A phenylalanine, its aromatic ring set in a loop among arginines, marked the site we will look at on ribose-phosphate pyrophosphokinase from Alphaproteobacteria. Its partner was a helical minibinder of 79 residues, edited round by round. Every structure and binding outcome here was a computational prediction, not a measured result.

The target sequence was: MFDPIEVRELLIGAARAGNALTYSQMLRLLGYRFTRPKMRALCKVLDSIDQDGRVAGEPDLAVLVVRQSDGLPGQGWFVARSHLAETMKGTWPLDWEGADAKAYVKLHQEQAFEYWRER

The binder began as: GRTLEEKKEMFMEEGEEYEEVYKEIIRLAGERLGEEKKKEYDEKMFIYMVEAFVQDTDESWKQLEELIEELVYLLKAAQ

Folding the sequences together gives this model.
Amino acid sequence: MFDPIEVRELLIGAARAGNALTYSQMLRLLGYRFTRPKMRALCKVLDSIDQDGRVAGEPDLAVLVVRQSDGLPGQGWFVARSHLAETMKGTWPLDWEGADAKAYVKLHQEQAFEYWRER
Amino acid sequence: GRTLEEKKEMFMEEGEEYEEVYKEIIRLAGERLGEEKKKEYDEKMFIYMVEAFVQDTDESWKQLEELIEELVYLLKAAQ
């Protein structure tokens, strides 16, 4: 359904530019209209990209895909990342929509921006 | 065929046929309201649908419902 290589290239492009992308921008850039199966498939491929990136020693990229309303990733990103947060105690936000969540997301977005800016 | 109210209800529900209903509503928007309105509502509805799905709050779904209610009102008025 989604080509992981194409999705990853879009995310790296955003990281180099220092920008996040909304979910609707992602669908439009990939040439899709909205359907619930497509949104689920997008979220799944984003998770797989981050799994591969961690093996390669790269920062997460899915954190660059955000809701237009508040600039935060959807609940699925936080759920997937919660398993990793067990090794990152002390930085995990108490809720996924407040100031702590925004700071956490910004930190990880900035890590991606710094990593890719010169690569 | 389906009435505009039935199309709105099918659009707001998660049925597999909502794409067909969406396309028909947008086609009617172009036919009855013109290409500029068709483009406006097609873009807004796309964004509102994605945001409702990823936010999944009562308010986000209400905003989408209000948008399609507005379009249906205009389509009825232009009939």

The first round made the replacement M49S in helix 3 of the binder, and it ranked better than the start. With methionine, the binder had no reliable placement on the target. With serine it had one, and S49 lay against the target's F34, our phenylalanine. The smaller side chain plausibly left room for the ring. This design became the running best.

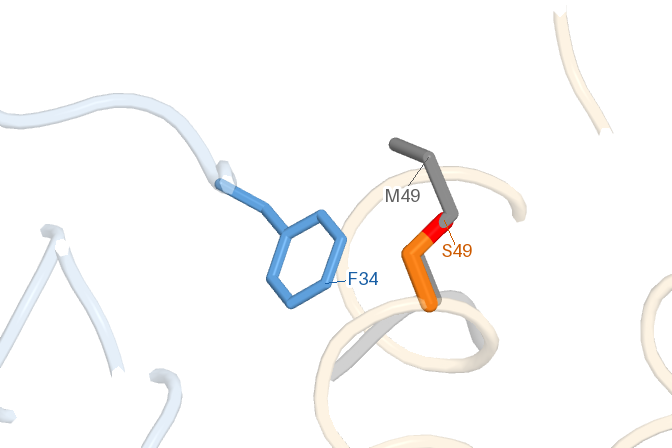
M49S beside target F34, with the old side chain in gray, the new in orange and target residues in blue. Each close-up shows one of several predicted models, with close polar atoms joined by dashes; the discussion ignores those that don't recur across predictions.

Round two tried E51I, also in helix 3, and ranked far worse than the running best. The glutamate had rested against target R67 and Q68 and hydrogen-bonded to the backbone of Q68 and S69. An isoleucine side chain cannot make those bonds, which may be why the binder's position became uncertain.

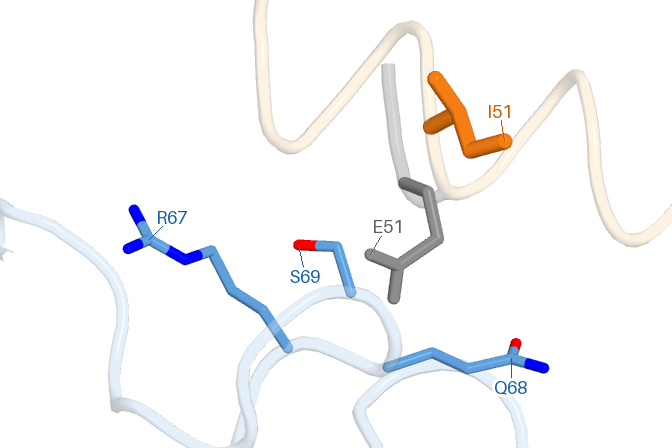
E51I with target R67, Q68 and S69.

Next came E51S, which also ranked far worse. No dependable arrangement emerged. Serine can hydrogen-bond, but it is uncharged and was probably too short to reach the target loop.

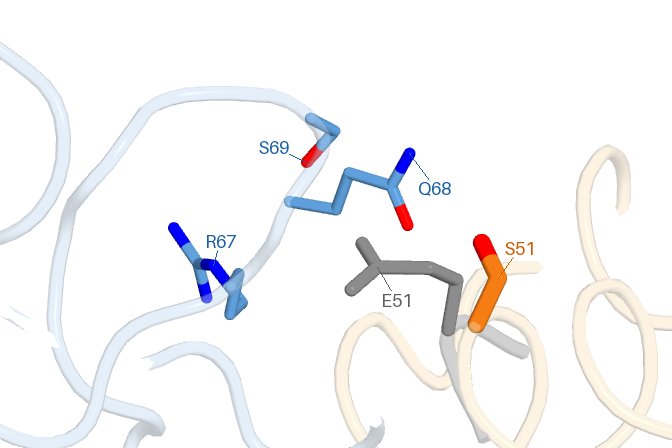
E51S beside target R67, Q68 and S69.

With E51G, in round four, the design ranked far worse and again lacked a convincing placement. Glycine left no side chain to meet the target's R67 to S69 stretch, and it may also have loosened the helix.

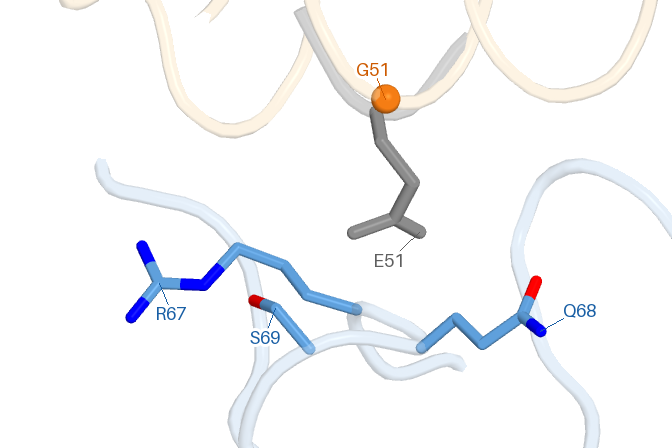
E51G with target R67, Q68 and S69.

Round five paired I47N with E51D in helix 3, and the pair ranked far worse. I47 had only grazed target S24 and Q68, while aspartate kept the charge of E51 with less reach. Shortening could explain why the complex no longer settled, but the two effects could not be separated.

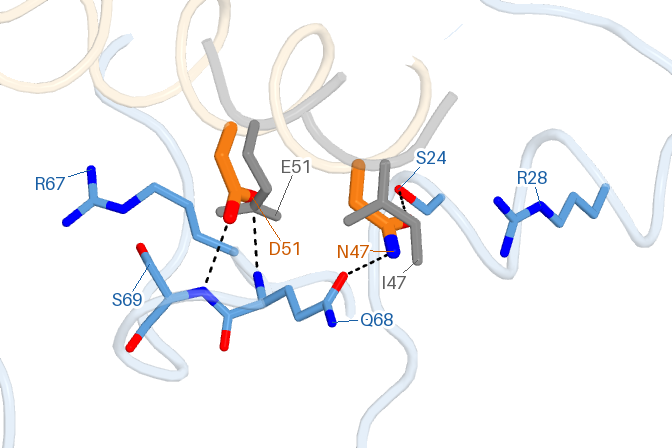
E51D and I47N among target S24, R28, R67, Q68 and S69.

The replacement F46Y, in helix 3, ranked far worse in round six. The binder's F46 had nestled among target S24, L27, R28, R33 and F34. Tyrosine added just a hydroxyl, yet the model could no longer place the binder reliably. I would infer a snug spot with little room for an extra polar group.

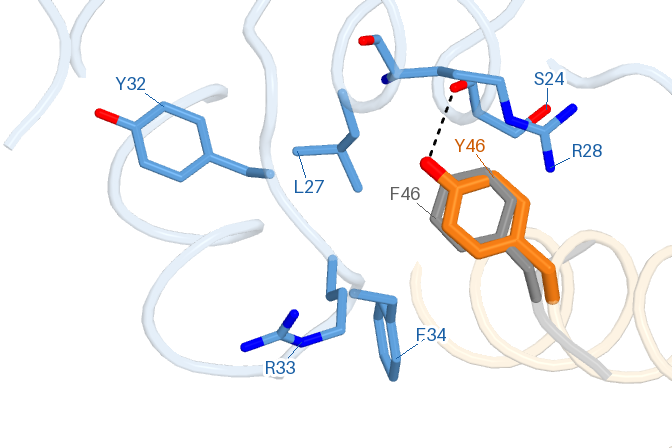
F46Y among target S24, L27, R28, Y32, R33 and F34.

Round seven brought V54W, farther along that helix, and a far worse ranking. Valine had fitted against target Y23 and R67. With tryptophan there was no trustworthy complex, suggesting that its large ring system did not fit. The running best still carried M49S alone.

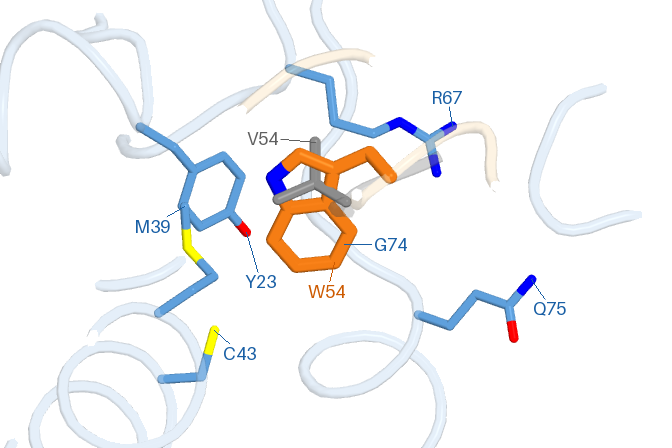
V54W with target Y23, M39, C43, R67, G74 and Q75.

Round eight combined G15D and K23E in helix 2, and the design ranked better. G15 had made no lasting contact, whereas D15 lay against target R36 and P37 and formed a salt bridge with R40. Position 23 had no consistent partner before or after, and elsewhere the binder's Q55 gained contact with target R67. An acid beside arginines was an appealing explanation, though neither replacement was tested alone. Both were carried forward.

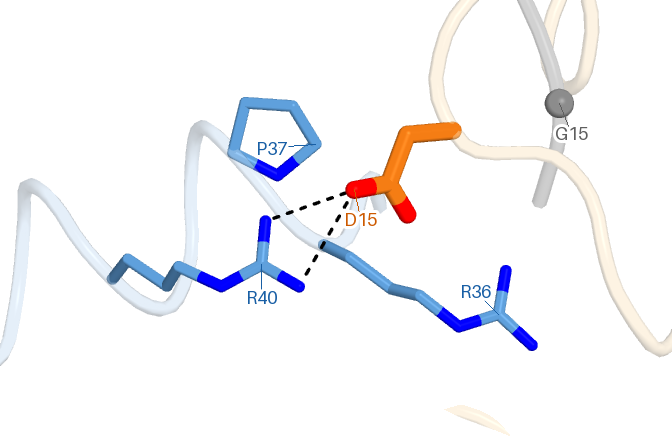
G15D near target R36, P37 and R40, with the old binder laid onto the new pose.

In round nine, I47H and F53M in helix 3 together ranked far worse. I47 had brushed target S24, R28 and Q68, while F53 had sat against F34, R36, M39 and R40. Afterward the binder had no clear position. Losing the aromatic ring seemed the likelier cause, although the histidine may have contributed.

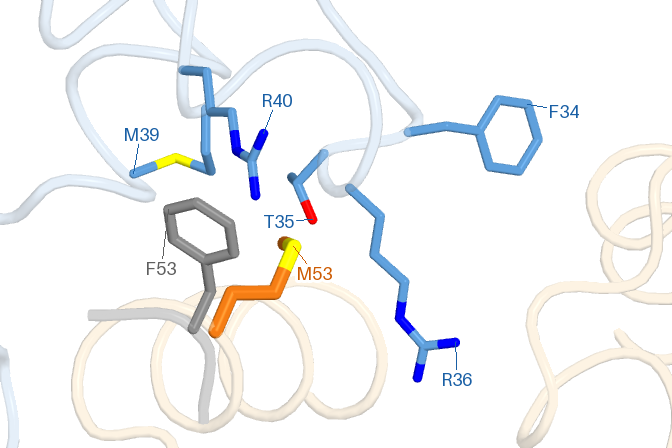
F53M among target F34, T35, R36, M39 and R40.

Round ten tried E51N, and it ranked far worse. By then E51 hydrogen-bonded to target S69 in addition to the loop's backbone. Asparagine, shorter and neutral, presumably could not maintain that network, and the placement became unreliable.

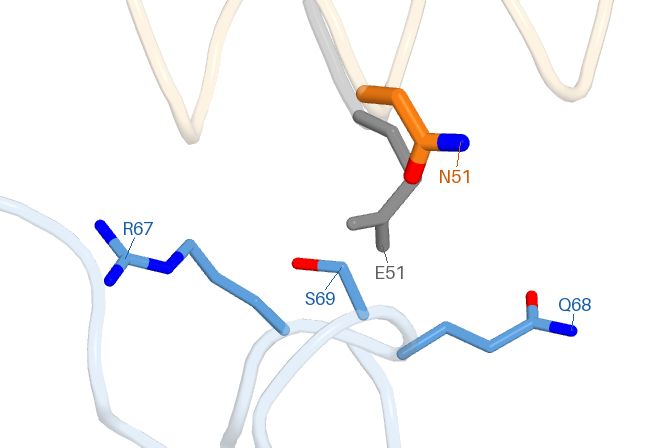
E51N beside target R67, Q68 and S69.

Q55K, in helix 3, ranked better in round eleven and joined the running best. Glutamine had touched target R67 and hydrogen-bonded to S69; lysine kept only the R67 contact, so the local chemistry did not explain the gain. Elsewhere, binder F11 gained a backbone hydrogen bond with target R36, binder Y18 met that same arginine, and binder V54 bonded backbone to backbone with target Q75, while V50 lost touch with target M39. The benefit may have come from this wider resettling.

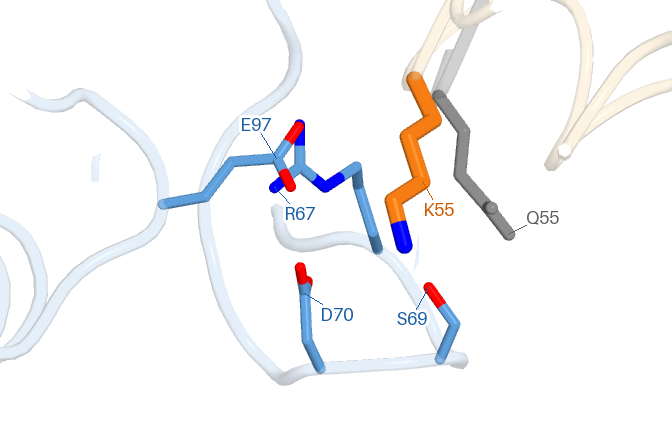
Q55K with target R67, S69, D70 and E97.

Round twelve made E69D in the binder's helix 4, which ranked worse. Neither acid had a steady partner on the target. Binder E14 and W61 came against target R36, but F11 lost its backbone hydrogen bond there, and D15 no longer lay against R36 and P37. The effect appeared indirect, and E69 stayed.

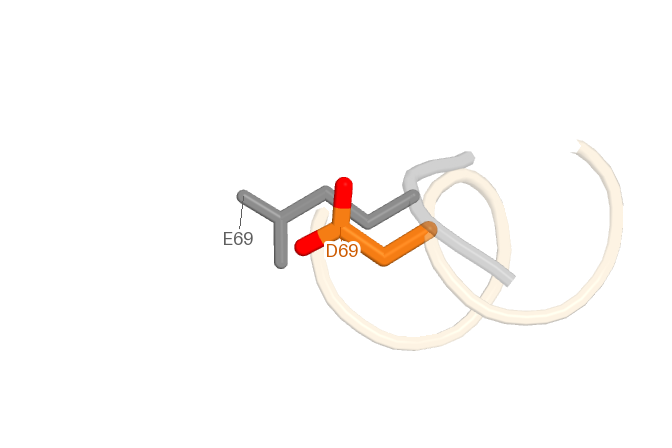
E69D, with no target residue close enough to be drawn.

Round thirteen put F11W in helix 1 alongside S49I in helix 3, for a far worse ranking. F11 had made its backbone bond with target R36, and S49 had touched F34; now no credible complex formed. Crowding at 49 would fit the earlier result with methionine, but the tryptophan could also have been responsible.

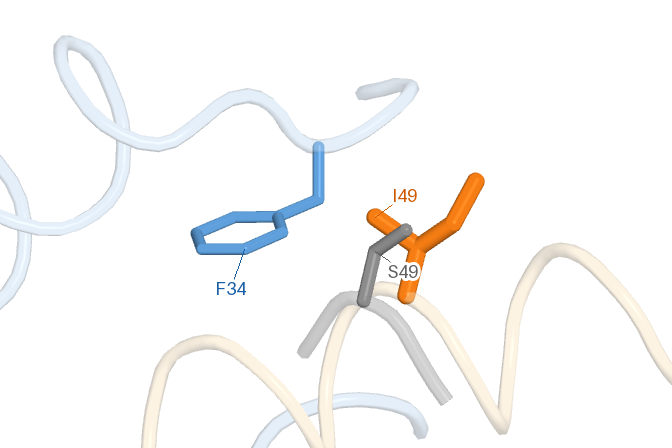
S49I beside target F34.

M10L and F11L, both in helix 1, ranked better in round fourteen. L10 lightly touched target R36, where methionine had made no persistent contact, and L11 kept the backbone hydrogen bond, which evidently needed no aromatic ring. Binder V50 regained target M39, while a salt bridge that E23 had by then formed with target R33 disappeared. Both leucines entered the running best, with the credit unresolved between them.

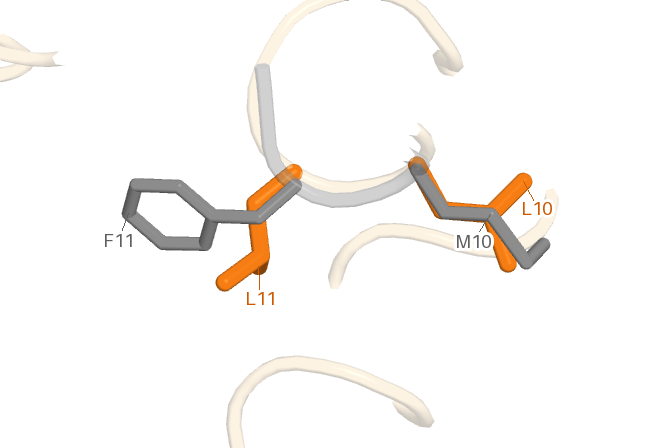
F11L and M10L, with no target residue near enough to be drawn.

Round fifteen tested E51H, which ranked far worse. The binder kept a defined position, but histidine merely skimmed target S69, without the glutamate's hydrogen bonds. Binder K55 gained a salt bridge with target D70 while sitting near the like charge of R67, and V50 lost target M39. Like every other replacement at 51, this pointed to a need for glutamate's reach and charge together.

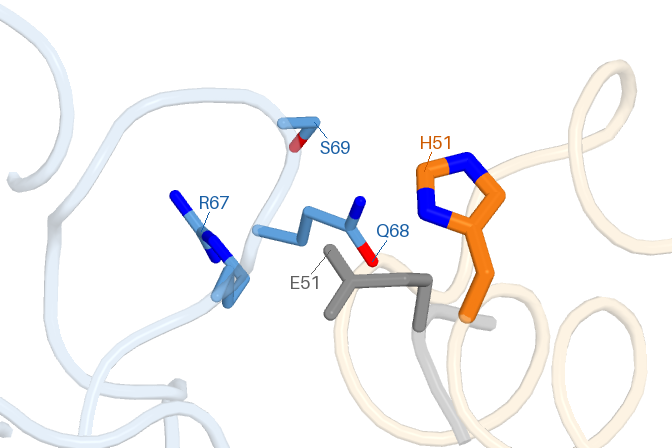
E51H with target R67, Q68 and S69.

In round sixteen, L11E in helix 1 and E23D in helix 2 ranked far worse. Yet salt bridges appeared: binder E11 with target R40, D23 with target R33, and E14 with target R36, the last in place of a backbone hydrogen bond. These contacts did not readily explain the fall. Perhaps the leucine had supported the binder's own fold; in any case, new charge pairs did not guarantee a better design.

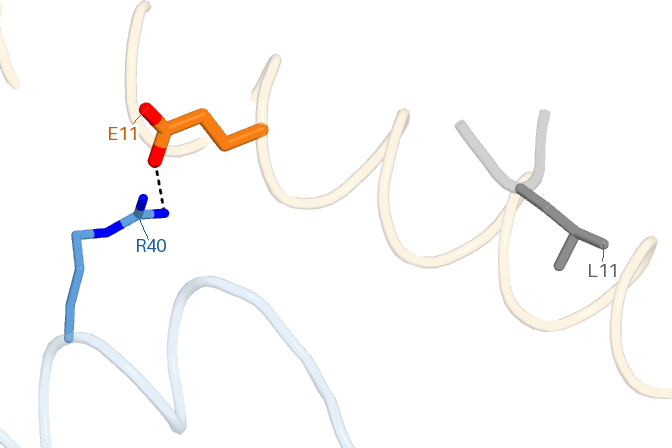
L11E near target R40, with the old binder laid onto the new pose.

The replacement V50E, in helix 3, ranked far worse in round seventeen. Valine had sat against target Y23, F34 and M39, a largely nonpolar patch. Burying a charge there would be costly, which probably explained the loss of a reliable placement.

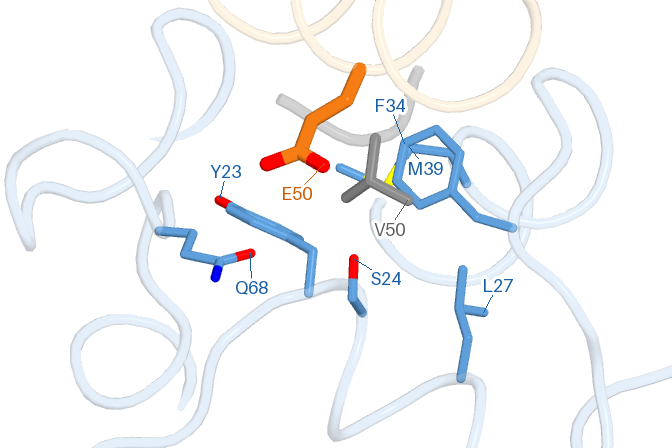
V50E among target Y23, S24, L27, F34, M39 and Q68.

Round eighteen tried D15W in helix 2, and the result ranked far worse. The aspartate had been forming salt bridges with target R36 and R40 while touching P37; tryptophan found no stable partner. Binder E14 and W61 leaned on R36, but L11 and E14 lost their backbone hydrogen bonds to it. That supported the idea that the acid held this side of the interface.

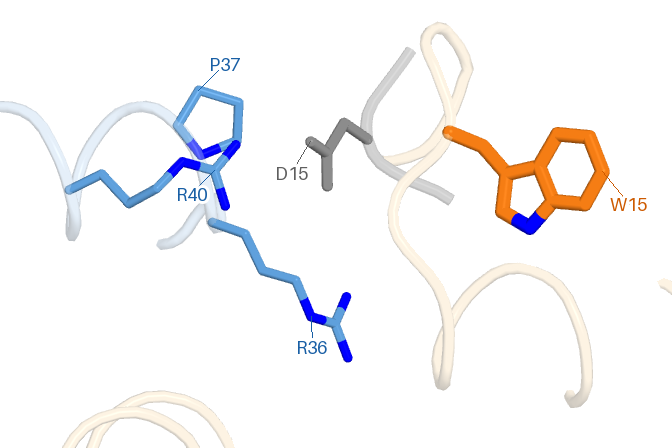
D15W beside target R36, P37 and R40.

Round nineteen combined F46L and S49H in helix 3 and ranked far worse. Leucine kept target S24 and F34 but lost L27, R28 and R33, while histidine still touched F34. Binder E13 gained a backbone hydrogen bond with target R36 as L11 and E14 lost theirs; E14 instead lay against R36 and paired with R40, and D15 left target P37. An underfilled spot at 46, crowding at 49, or both could have been responsible.

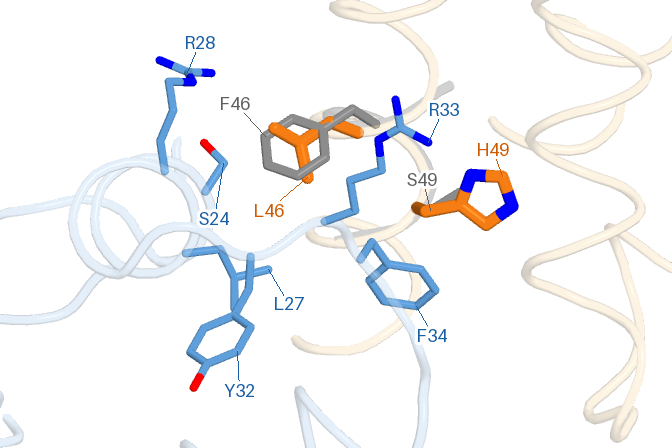
F46L and S49H among target S24, L27, R28, Y32, R33 and F34.

The best design overall was therefore the one from round fourteen, carrying M10L, F11L, G15D, K23E, M49S and Q55K. It ranked far better than the start, and its interface was predicted with confidence.

Its sequence was: GRTLEEKKELLMEEDEEYEEVYEEIIRLAGERLGEEKKKEYDEKMFIYSVEAFVKDTDESWKQLEELIEELVYLLKAAQ

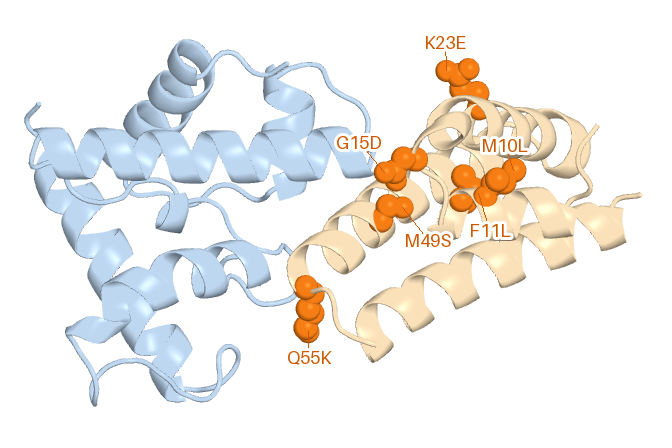
The whole final complex, with the target in pale blue, the binder in pale orange and side chains that differ from the start as orange spheres.

So what did this target want? The predictions favored a closely fitted, mostly nonpolar face on helix 3: phenylalanines at 46 and 53, valine at 50 and a small serine at 49, all around target F34, with a compact valine at 54 against target Y23 and R67. They favored glutamate at 51 for hydrogen bonds to the target's Q68 and S69, lysine over glutamine at 55, and aspartate at 15 facing target R36 and R40. Leucines at 10 and 11 were favored as a pair, with backbone hydrogen bonds linking positions 11 and 14 to target R36. Binder Y18 lay along target F34 to R36, and E19 and E43 paired with target K38 and R28, respectively, though those positions were never varied.

The predictions argued against anything tried in place of E51, a hydroxyl on the ring at 46, a charge at 50, and tryptophan at 15 or 54. Larger side chains at 49 also looked unfavorable, as did, on the weaker evidence of paired replacements, giving up either aromatic ring or putting an acid at 11.